Biochemist: What surface does this antibody Fv cover on its target, a regulator of ribonuclease activity B domain-containing protein from Alphaproteobacteria?

The target sequence is MFGLFKKKSASPKNDGVRKALAAHGDDGTLVRHVIHFAYPLDDRDPGDKDAARAIVNDEIEVTYTETDDSPGIVFEHYREVASGGFDDLTNRLEDRLATIGWDYDGWECAVATGVQE

The starting Fv is VH: QVQLVQSGGEVKKPGASVKVSCKASGYTSTNSPVSWVRQAPGQGLEWMGWIFPKNGITNYEQKFQGRVTMTTDTSTGTAYMELRSLTSDDTAVYYCAREDYDDERVSNPGAFDVWGQGTTVTVSS VL: DIQLTQSPDSLAVSLGERATINCKSSQSLGLFRRLKGYLAWYQQKPGQPPKLLIYWASTRASGVPDRFSGSGSGTDFTLTISSLQAEDVAVYYCQQSFMIPWTFGGGTKVDIK

Here is the predicted structure of the unmutated complex.
């Protein structure tokens, strides 16, 4: 559990995803494929996907999946998902996307187990 | 346009080793894995493992653990797969495969859009 | 390990008719049902490497004709060829990338009736 000091960057939403990984024997520390979702808050106007991508690109290097038939953006990369740095990233994405009327909907990932050397 | 060019076919005796090369042309991304997949004659596809070229991190399928070594040479854009202690069950076409990566950063996550031409390895006594 | 079971093993379809190929996984191909699943479909002709058709269960890869479509989610997935062409004679494989080791279905051979 925690020692004398609490972690400041904990994310209850990300803890939920990590709990699902733990059910597969995956503690989130290995490199795996990670995919993120963001959508405009008002989907009657698809919003400015370029503005949303600019925010994401400023934070991380990712690849985008084509979503021509969808109002949102989908972006992906390979990394671990257990670190405080991962939680900091998803918190900043949520905060910054909200400034342009977008919701950071969250992420999913592949399961990574075994040995990475 | 990315291409993966593999080394030529080989005939081996049981107990020998084989090392197959896979050279990328047209891009130098190290941010996605190189996978190795094999196909025995008349059979389906079998994933053997992957390696990240950037840092050499590998994941091997358990049945090949201890018999396979995957490496990369980032200066030449070449990946290698060595399979040791060959038996007749290792007779197959061996493919390298990668996710596609382009300047617009469009990818096919977890799916192999770029394949080498295949390397036939025949293990016979 | 996740097993993928394809059905049927072989299929004969008249030119211009619909071909339907099924893939069942031994477990869900995603943590949550936000995506349809970490599932891809490949076409393979004799003497050639596989060619990617569909990824994420339903997203068509670049340059793939729109007569190819993928559907399904969770554990049950389908590849549909809406109007079979002569060049579609091949073996088709599903593949999961949700969990190591990545695994393939056993294949479905599609022929013209």
């Amino acid at each position: 559990m925690f020692g004398l000091f609490k972690k400041k960057s904990a994310s209850p939403k990300n803890d939920g995803v990590r709990k699902a990984l733990a059910a597969h024997g995956d503690d989130g520390t290995l490199v795996r494929h990670v995919i993120h979702f963001a959508y405009p808050l008002d989907d009657r106007d698809p919003g400015d996907k370029d503005a949303a991508r600019a925010i994401v690109n400023d934070e991380i290097e990712v690849t985008y999946t084509e979503t021509d038939d969808s109002p949102g953006i989908v972006f992906e990369h390979y990394r671990e998902v257990a670190s405080g740095g991962f939680d900091d990233l998803t918190n900043r994405l949520e905060d910054r996307l909200a400034t342009i009327g977008w919701d950071y909907d969250g992420w999913e990932c592949a399961v990574a187990t075994g040995v990475q050397e | 346009q990315v291409q993966l060019v593999q080394s030529g076919g080989e005939v081996k005796k049981p107990g020998a080793s084989v090392k197959v090369s896979c050279k990328a042309s047209g891009y130098t991304s190290t941010n996605s894995p190189v996978s190795w997949v094999r196909q025995a004659p008349g059979q389906g596809l079998e994933w053997m493992g992957w390696i990240f070229p950037k840092n050499g991190i590998t994941n091997y399928e358990q049945k090949f653990q201890g018999r396979v070594t995957m490496t990369t040479d980032t200066s030449t854009g070449t990946a290698y797969m060595e399979l040791r202690s060959l038996t007749s069950d290792d007779t197959a076409v061996y493919y390298c495969a990668r996710e596609d990566y382009d300047d617009e950063r469009v990818s096919n996550p977890g799916a192999f859009d770029v394949w080498g031409q295949g390397t036939t390895v025949t293990v016979s006594s | 390990d996740i097993q993928l079971t394809q059905s049927p093993d072989s299929l004969a379809v008249s030119l211009g008719e619909r071909a339907t190929i099924n893939c069942k996984s031994s477990q869900s191909l995603g943590l949550f049902r936000r995506l349809k699943g970490y599932l891809a479909w490949y076409q393979q002709k004799p003497g050639q490497p596989p060619k990617l058709l569909i990824y994420w269960a339903s997203t068509r890869a670049s340059g793939v004709p729109d007569r190819f479509s993928g559907s399904g989610s969770g554990t049950d997935f389908t590849l549909t060829i809406s109007s079979l062409q002569a060049e579609d004679v091949a073996v088709y494989y599903c593949q999961q990338s949700f969990m190591i080791p990545w695994t393939f279905g056993g294949g479905t051979k599609v022929d013209i009736k």

Structural biologist: It covers a sheet, its adjoining loops and a helix. The heavy chain lies over target E76, Y78 and the loop around T63, while the light chain spans helical A20 and L21 and the strands bearing H33 and C109. Numbering is sequential along each chain, not an antibody scheme. All structures and binding effects here are a model's plausible guesses, not measurements.

Biochemist: What does heavy-chain Y101R+N108T do?

Structural biologist: Computed binding goes up, and this mutant becomes the running best. In CDR-H3, Y101 rests against target T63, whereas neither the arginine nor either residue at 108 holds a steady contact. Light-chain L31, L35 and F98 pick up target C109, E108 and H24, respectively, so the benefit may be indirect.

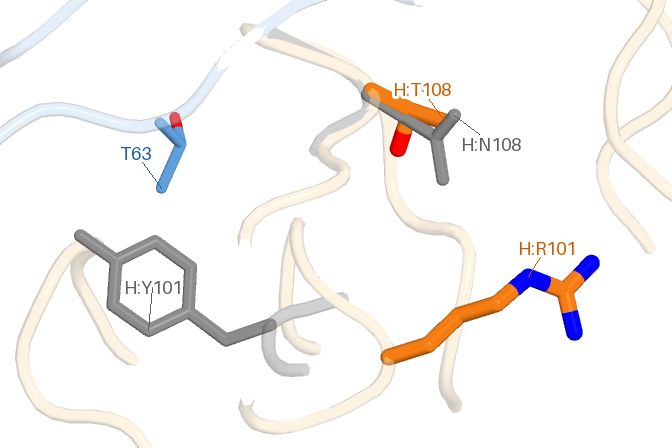
Heavy-chain Y101R+N108T near target T63, with old side chains gray, new ones orange and target residues blue. Throughout, dashed lines are the polar contacts of just the one model drawn; only those that persist from model to model count as bonds in the text.

Biochemist: And light-chain L31V, in CDR-L1?

Structural biologist: That is a large predicted loss. Leucine nestles against target A20, L21 and C109, while valine only grazes A20 and V111. The shorter side chain probably cannot fill this hydrophobic patch between helix and strand.

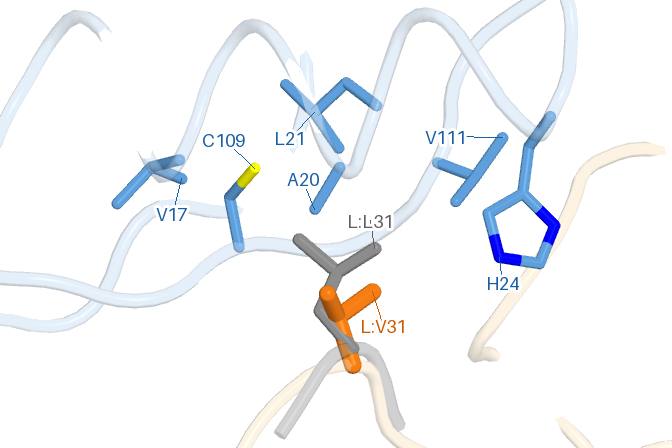
Light-chain L31V with target A20, L21, C109 and V111.

Biochemist: How about light-chain L35S+Y38F, in the same loop?

Structural biologist: The score is about level, so the running best stands. Serine trades leucine's packing on target I35, F37 and E108 for a hydrogen bond to E108. Phenylalanine lacks tyrosine's hydrogen bonds to target H33 and the A110 backbone, but lies against I35 and C109. The hydroxyl seems dispensable in this pairing, though gains and losses could be cancelling.

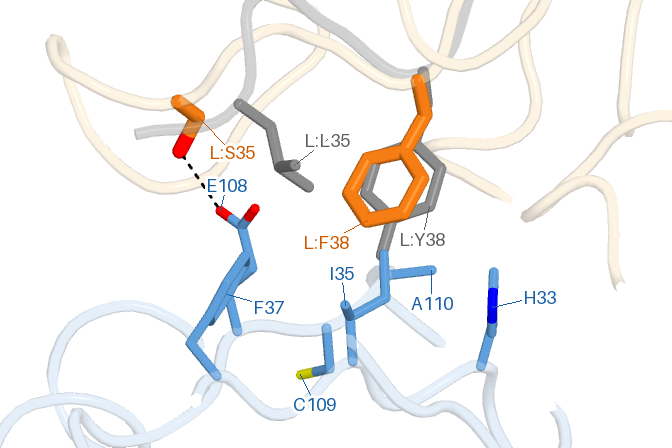
Light-chain L35S+Y38F with target H33, I35, F37, E108, C109 and A110.

Biochemist: What comes of light-chain F32L+R34F?

Structural biologist: The calculation disfavors it. F32 covers target V17, A20 and E108, but leucine only brushes E108. At 34, phenylalanine spreads over target F37 and D105 through W107, giving up arginine's salt bridge to D105. Either the thinner helix contact or the lost charge pair could be responsible.

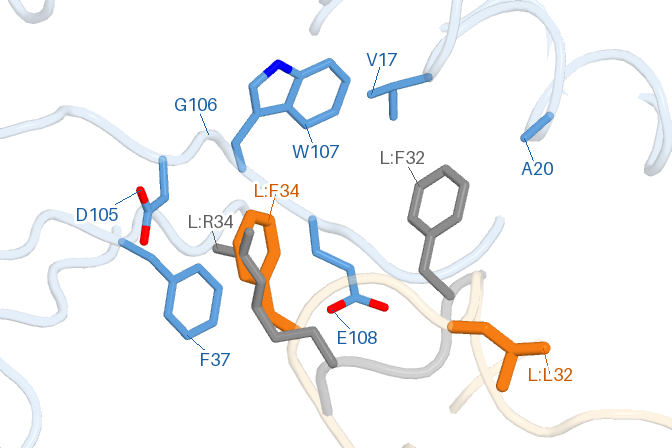
Light-chain F32L+R34F with target V17, A20, F37, D105 and E108.

Biochemist: Suppose heavy-chain G110L is combined with light-chain Y38I?

Structural biologist: Computed binding goes down. Leucine reaches target H33 from CDR-H3, where glycine only skims Y78. Isoleucine, however, keeps none of tyrosine's steady contacts with target H33, C109 and A110. Position 38 may need a ring's reach, although replacing a flexible glycine could also cost something.

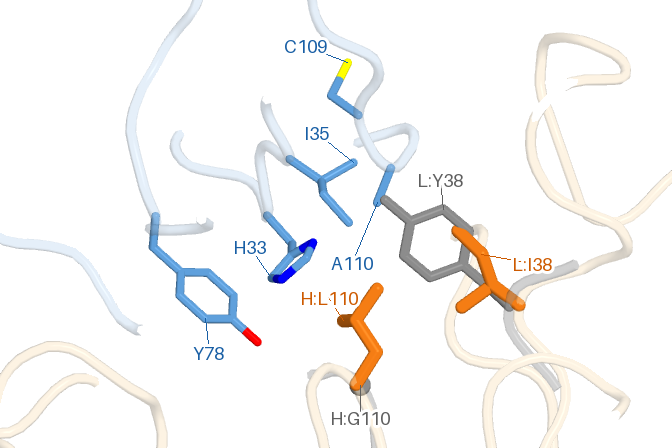
Heavy-chain G110L and light-chain Y38I with target H33, Y78, C109 and A110.

Biochemist: What about reversing a charge with light-chain R33E?

Structural biologist: It is a predicted gain, and the new running best carries it. Neither side chain steadily touches the target, so local contacts don't explain it. Elsewhere, heavy-chain S107 gains hydrogen bonds to target T65 and the Y64 backbone, and packs against E76. The charge may act indirectly on loop shape or docking.

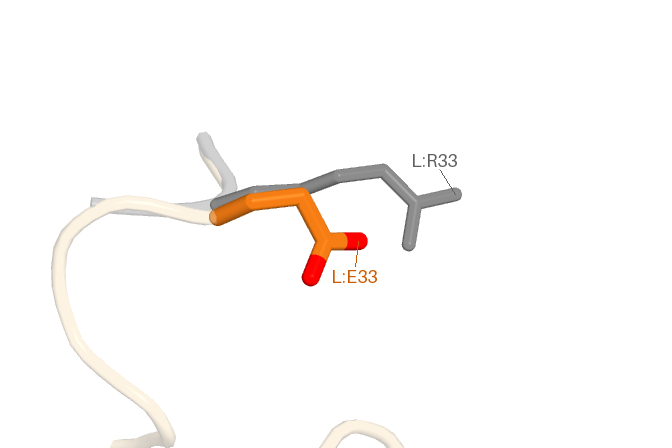
Light-chain R33E, with no target residue close enough to draw.

Biochemist: How does light-chain L31F+R34L fare?

Structural biologist: It is far inferior by the score. Phenylalanine keeps target A20 and L21 but exchanges C109 for H24 and V111, and light-chain F32 and F98 lose helix contacts. Leucine at 34 lies on target F37 and E108 but cannot form the D105 salt bridge. The bulky ring may displace its neighbors, though the lost charge could matter too.

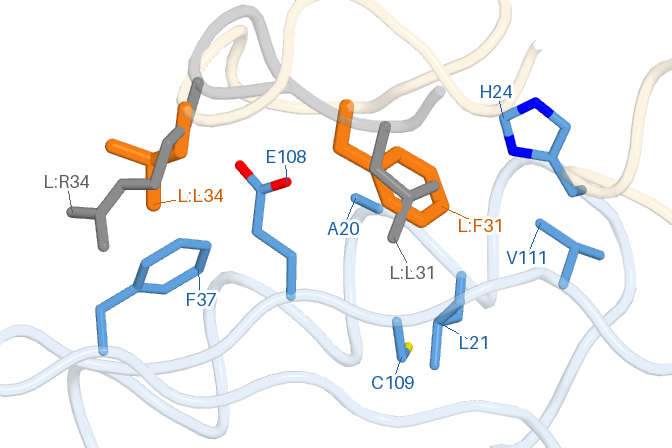
Light-chain L31F+R34L with target A20, L21, H24, F37, E108 and C109.

Biochemist: And heavy-chain F52L+V106L?

Structural biologist: The calculation favors this pair, which joins the running best. In CDR-H2, leucine keeps phenylalanine's contact with target Y78 but lets go of V31. In CDR-H3, leucine settles against target Y64, which valine hardly reaches. Heavy-chain S29 and S107 also gain hydrogen bonds to target E61 and T63, respectively. The longer reach at 106 plausibly helps, but neither change is tested alone.

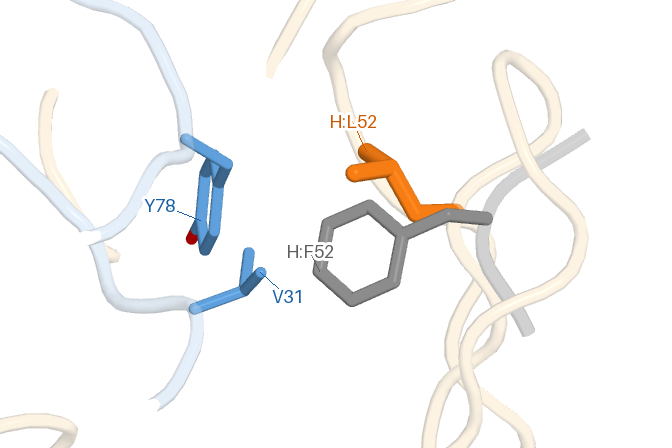
Heavy-chain F52L with target V31 and Y78.

Biochemist: What happens with heavy-chain P33L+L106I?

Structural biologist: It is computed to be unfavorable. Leucine in CDR-H1 sits on target Y78 just as proline does. Isoleucine at 106, like the earlier valine, only skims target Y64 and E66. Branching next to the backbone may suit that spot poorly, though losing proline's rigidity could contribute.

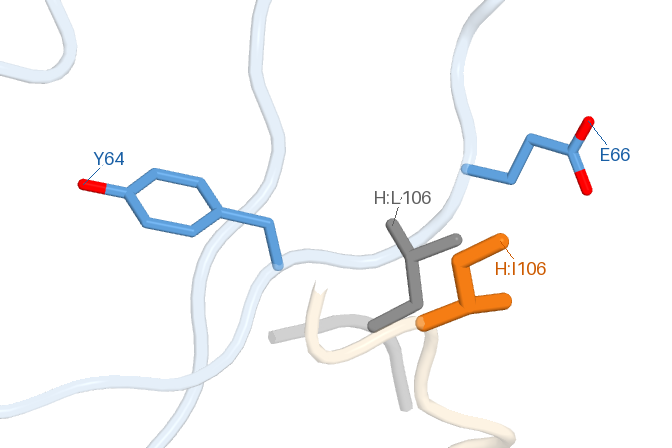
Heavy-chain L106I with target Y64 and E66.

Biochemist: What of light-chain L31P?

Structural biologist: Computed binding drops. Proline keeps no steady contact where leucine meets target A20, L21 and C109, and neighboring light-chain F32 comes off V17 and A20. Like valine, it is probably too short, and it may also reshape the loop.

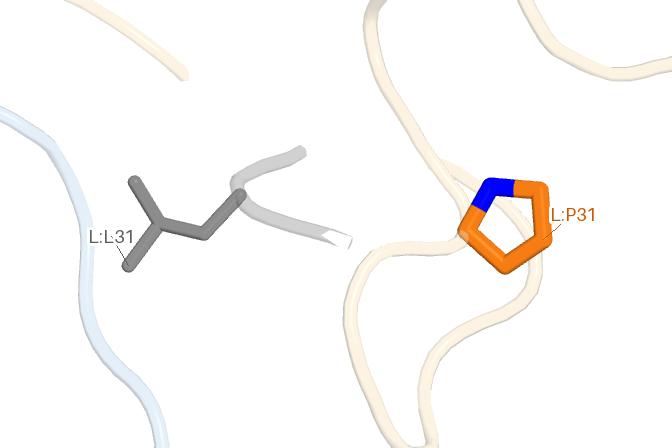
Light-chain L31P, with the old binder laid onto the new pose and no target residue close enough to draw.

Biochemist: Does heavy-chain S32Q make a difference?

Structural biologist: The prediction is essentially unchanged, and serine stays. Serine barely reaches target T63 and Y78 from CDR-H1, whereas glutamine packs against both and hydrogen bonds to T63. Ordering and desolvating a long polar side chain may offset those contacts.

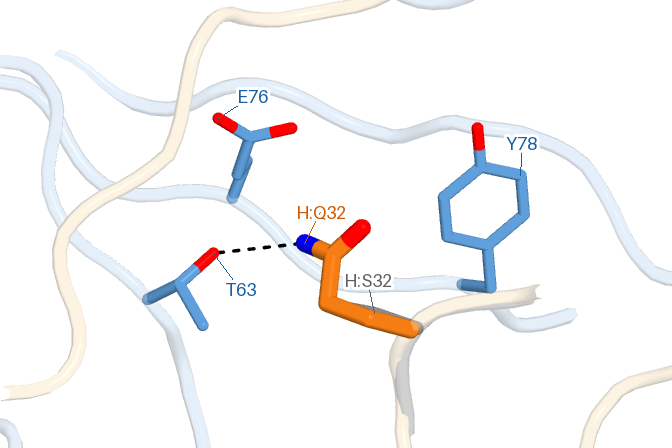
Heavy-chain S32Q with target T63, E76 and Y78.

Biochemist: How do heavy-chain S107P+P109Y compare?

Structural biologist: Computed binding falls sharply. Serine hydrogen bonds to target T63, E76 and the Y64 backbone; proline, with neither a hydroxyl nor a backbone NH, loses those bonds. Tyrosine at 109 meets target H33, abandoning the original proline's seat on I35, T65 and E76. Together they probably disturb how CDR-H3 lies along the target.

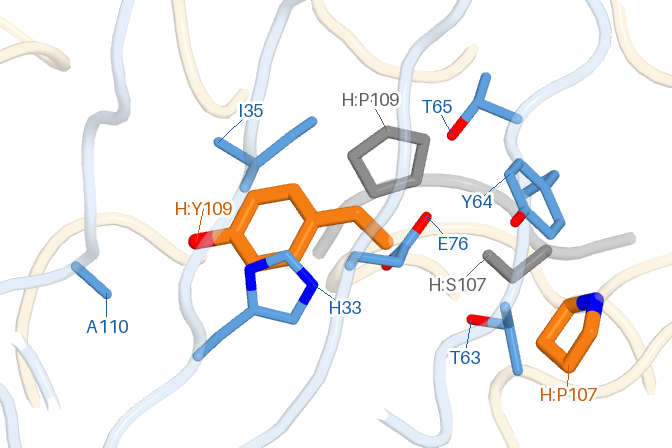
Heavy-chain S107P+P109Y with target H33, I35, T63, Y64, T65 and E76.

Biochemist: And heavy-chain S107T with light-chain I100G?

Structural biologist: That mutant is inferior by the score. Threonine preserves the hydrogen bonds to target T63 and E76, but not the backbone pairing with Y64. In CDR-L3, glycine gains a backbone hydrogen bond to target T113, where isoleucine just grazes V111. The lost pairing or a looser light-chain loop could explain it.

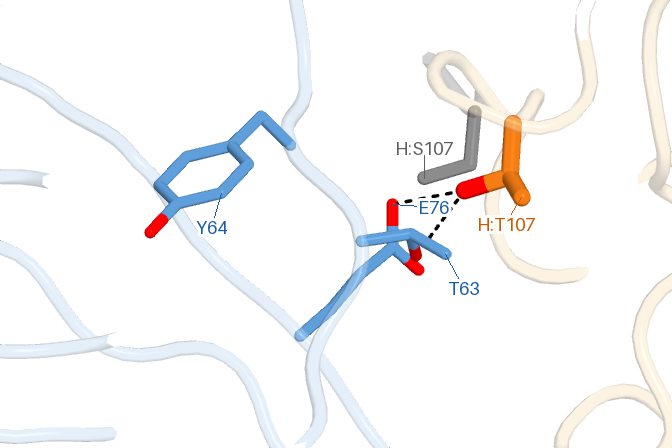
Heavy-chain S107T with target T63, Y64 and E76.

Biochemist: What does heavy-chain W50V+G110Q give?

Structural biologist: A large predicted loss. Tryptophan in CDR-H2 covers target V31 and Y78, while valine makes no steady contact, and heavy-chain L52 also loses Y78. Glutamine at 110 reaches target H33, which glycine scarcely touches. Removing the big ring likely leaves a gap, but both mutants that enlarge G110 fare worse, so that change may share the blame.

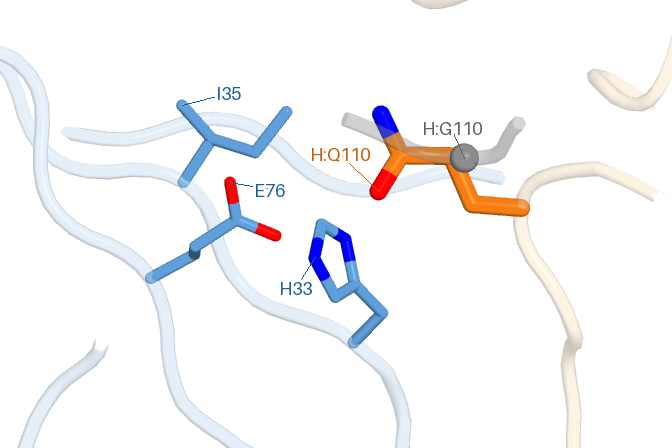
Heavy-chain G110Q with target H33, I35 and E76.

Biochemist: And heavy-chain T58W?

Structural biologist: The calculation is about neutral, so threonine remains. Both residues pair with target E117 through the backbone. Tryptophan adds packing on E117, but heavy-chain Q65 loses its hydrogen bond there. Extra bulk against this probably mobile chain end seems to offer little.

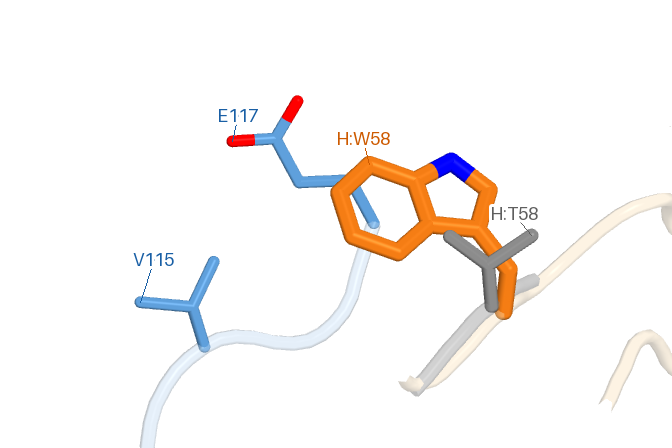
Heavy-chain T58W with target V115 and E117.

Biochemist: Which design comes out best overall?

Structural biologist: The one with heavy-chain F52L+Y101R+V106L+N108T and light-chain R33E. Its computed binding is far above the starting design's, and its interface is confidently predicted.

Its sequence is VH: QVQLVQSGGEVKKPGASVKVSCKASGYTSTNSPVSWVRQAPGQGLEWMGWILPKNGITNYEQKFQGRVTMTTDTSTGTAYMELRSLTSDDTAVYYCAREDRDDERLSTPGAFDVWGQGTTVTVSS VL: DIQLTQSPDSLAVSLGERATINCKSSQSLGLFERLKGYLAWYQQKPGQPPKLLIYWASTRASGVPDRFSGSGSGTDFTLTISSLQAEDVAVYYCQQSFMIPWTFGGGTKVDIK

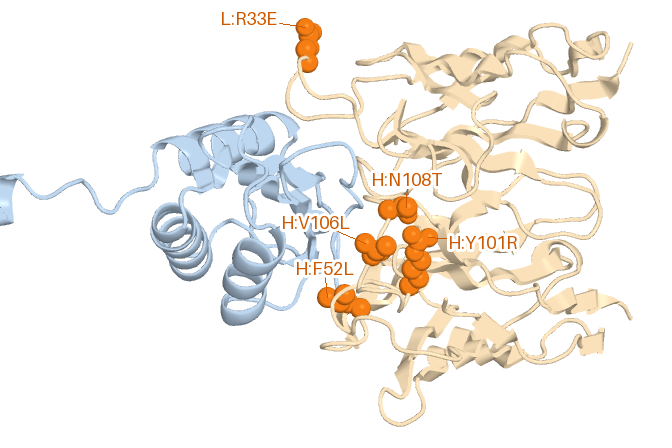
The final complex, with the target pale blue, the binder pale orange and side chains that differ from the start as orange spheres.

Biochemist: So what does this target want from a binder?

Structural biologist: The predictions favor a well-fitted hydrophobic side chain between helix and sheet. The clearest case is leucine at light-chain 31, against target A20, L21 and C109, where valine and proline each lose ground alone. Paired changes suggest keeping light-chain F32 on the helix, R34 near target D105, and an aromatic ring at 38 beside C109. Away from direct contact, glutamate is favored over arginine at light-chain 33.

On the heavy chain, where the evidence is mostly from pairs, the predictions favor W50 and L52 around target Y78, leucine at 106 against Y64, a small hydrogen-bonding serine at 107 for T63, Y64 and E76, and compact P109 against I35 and T65.

They argue against shrinking the hydrophobic anchors, putting proline at light-chain 31 or heavy-chain 107, or enlarging heavy-chain 109 and 110. Extra contacts from heavy-chain 32 or 58 bring no clear predicted benefit, so fit appears to matter more than simply touching more of the target.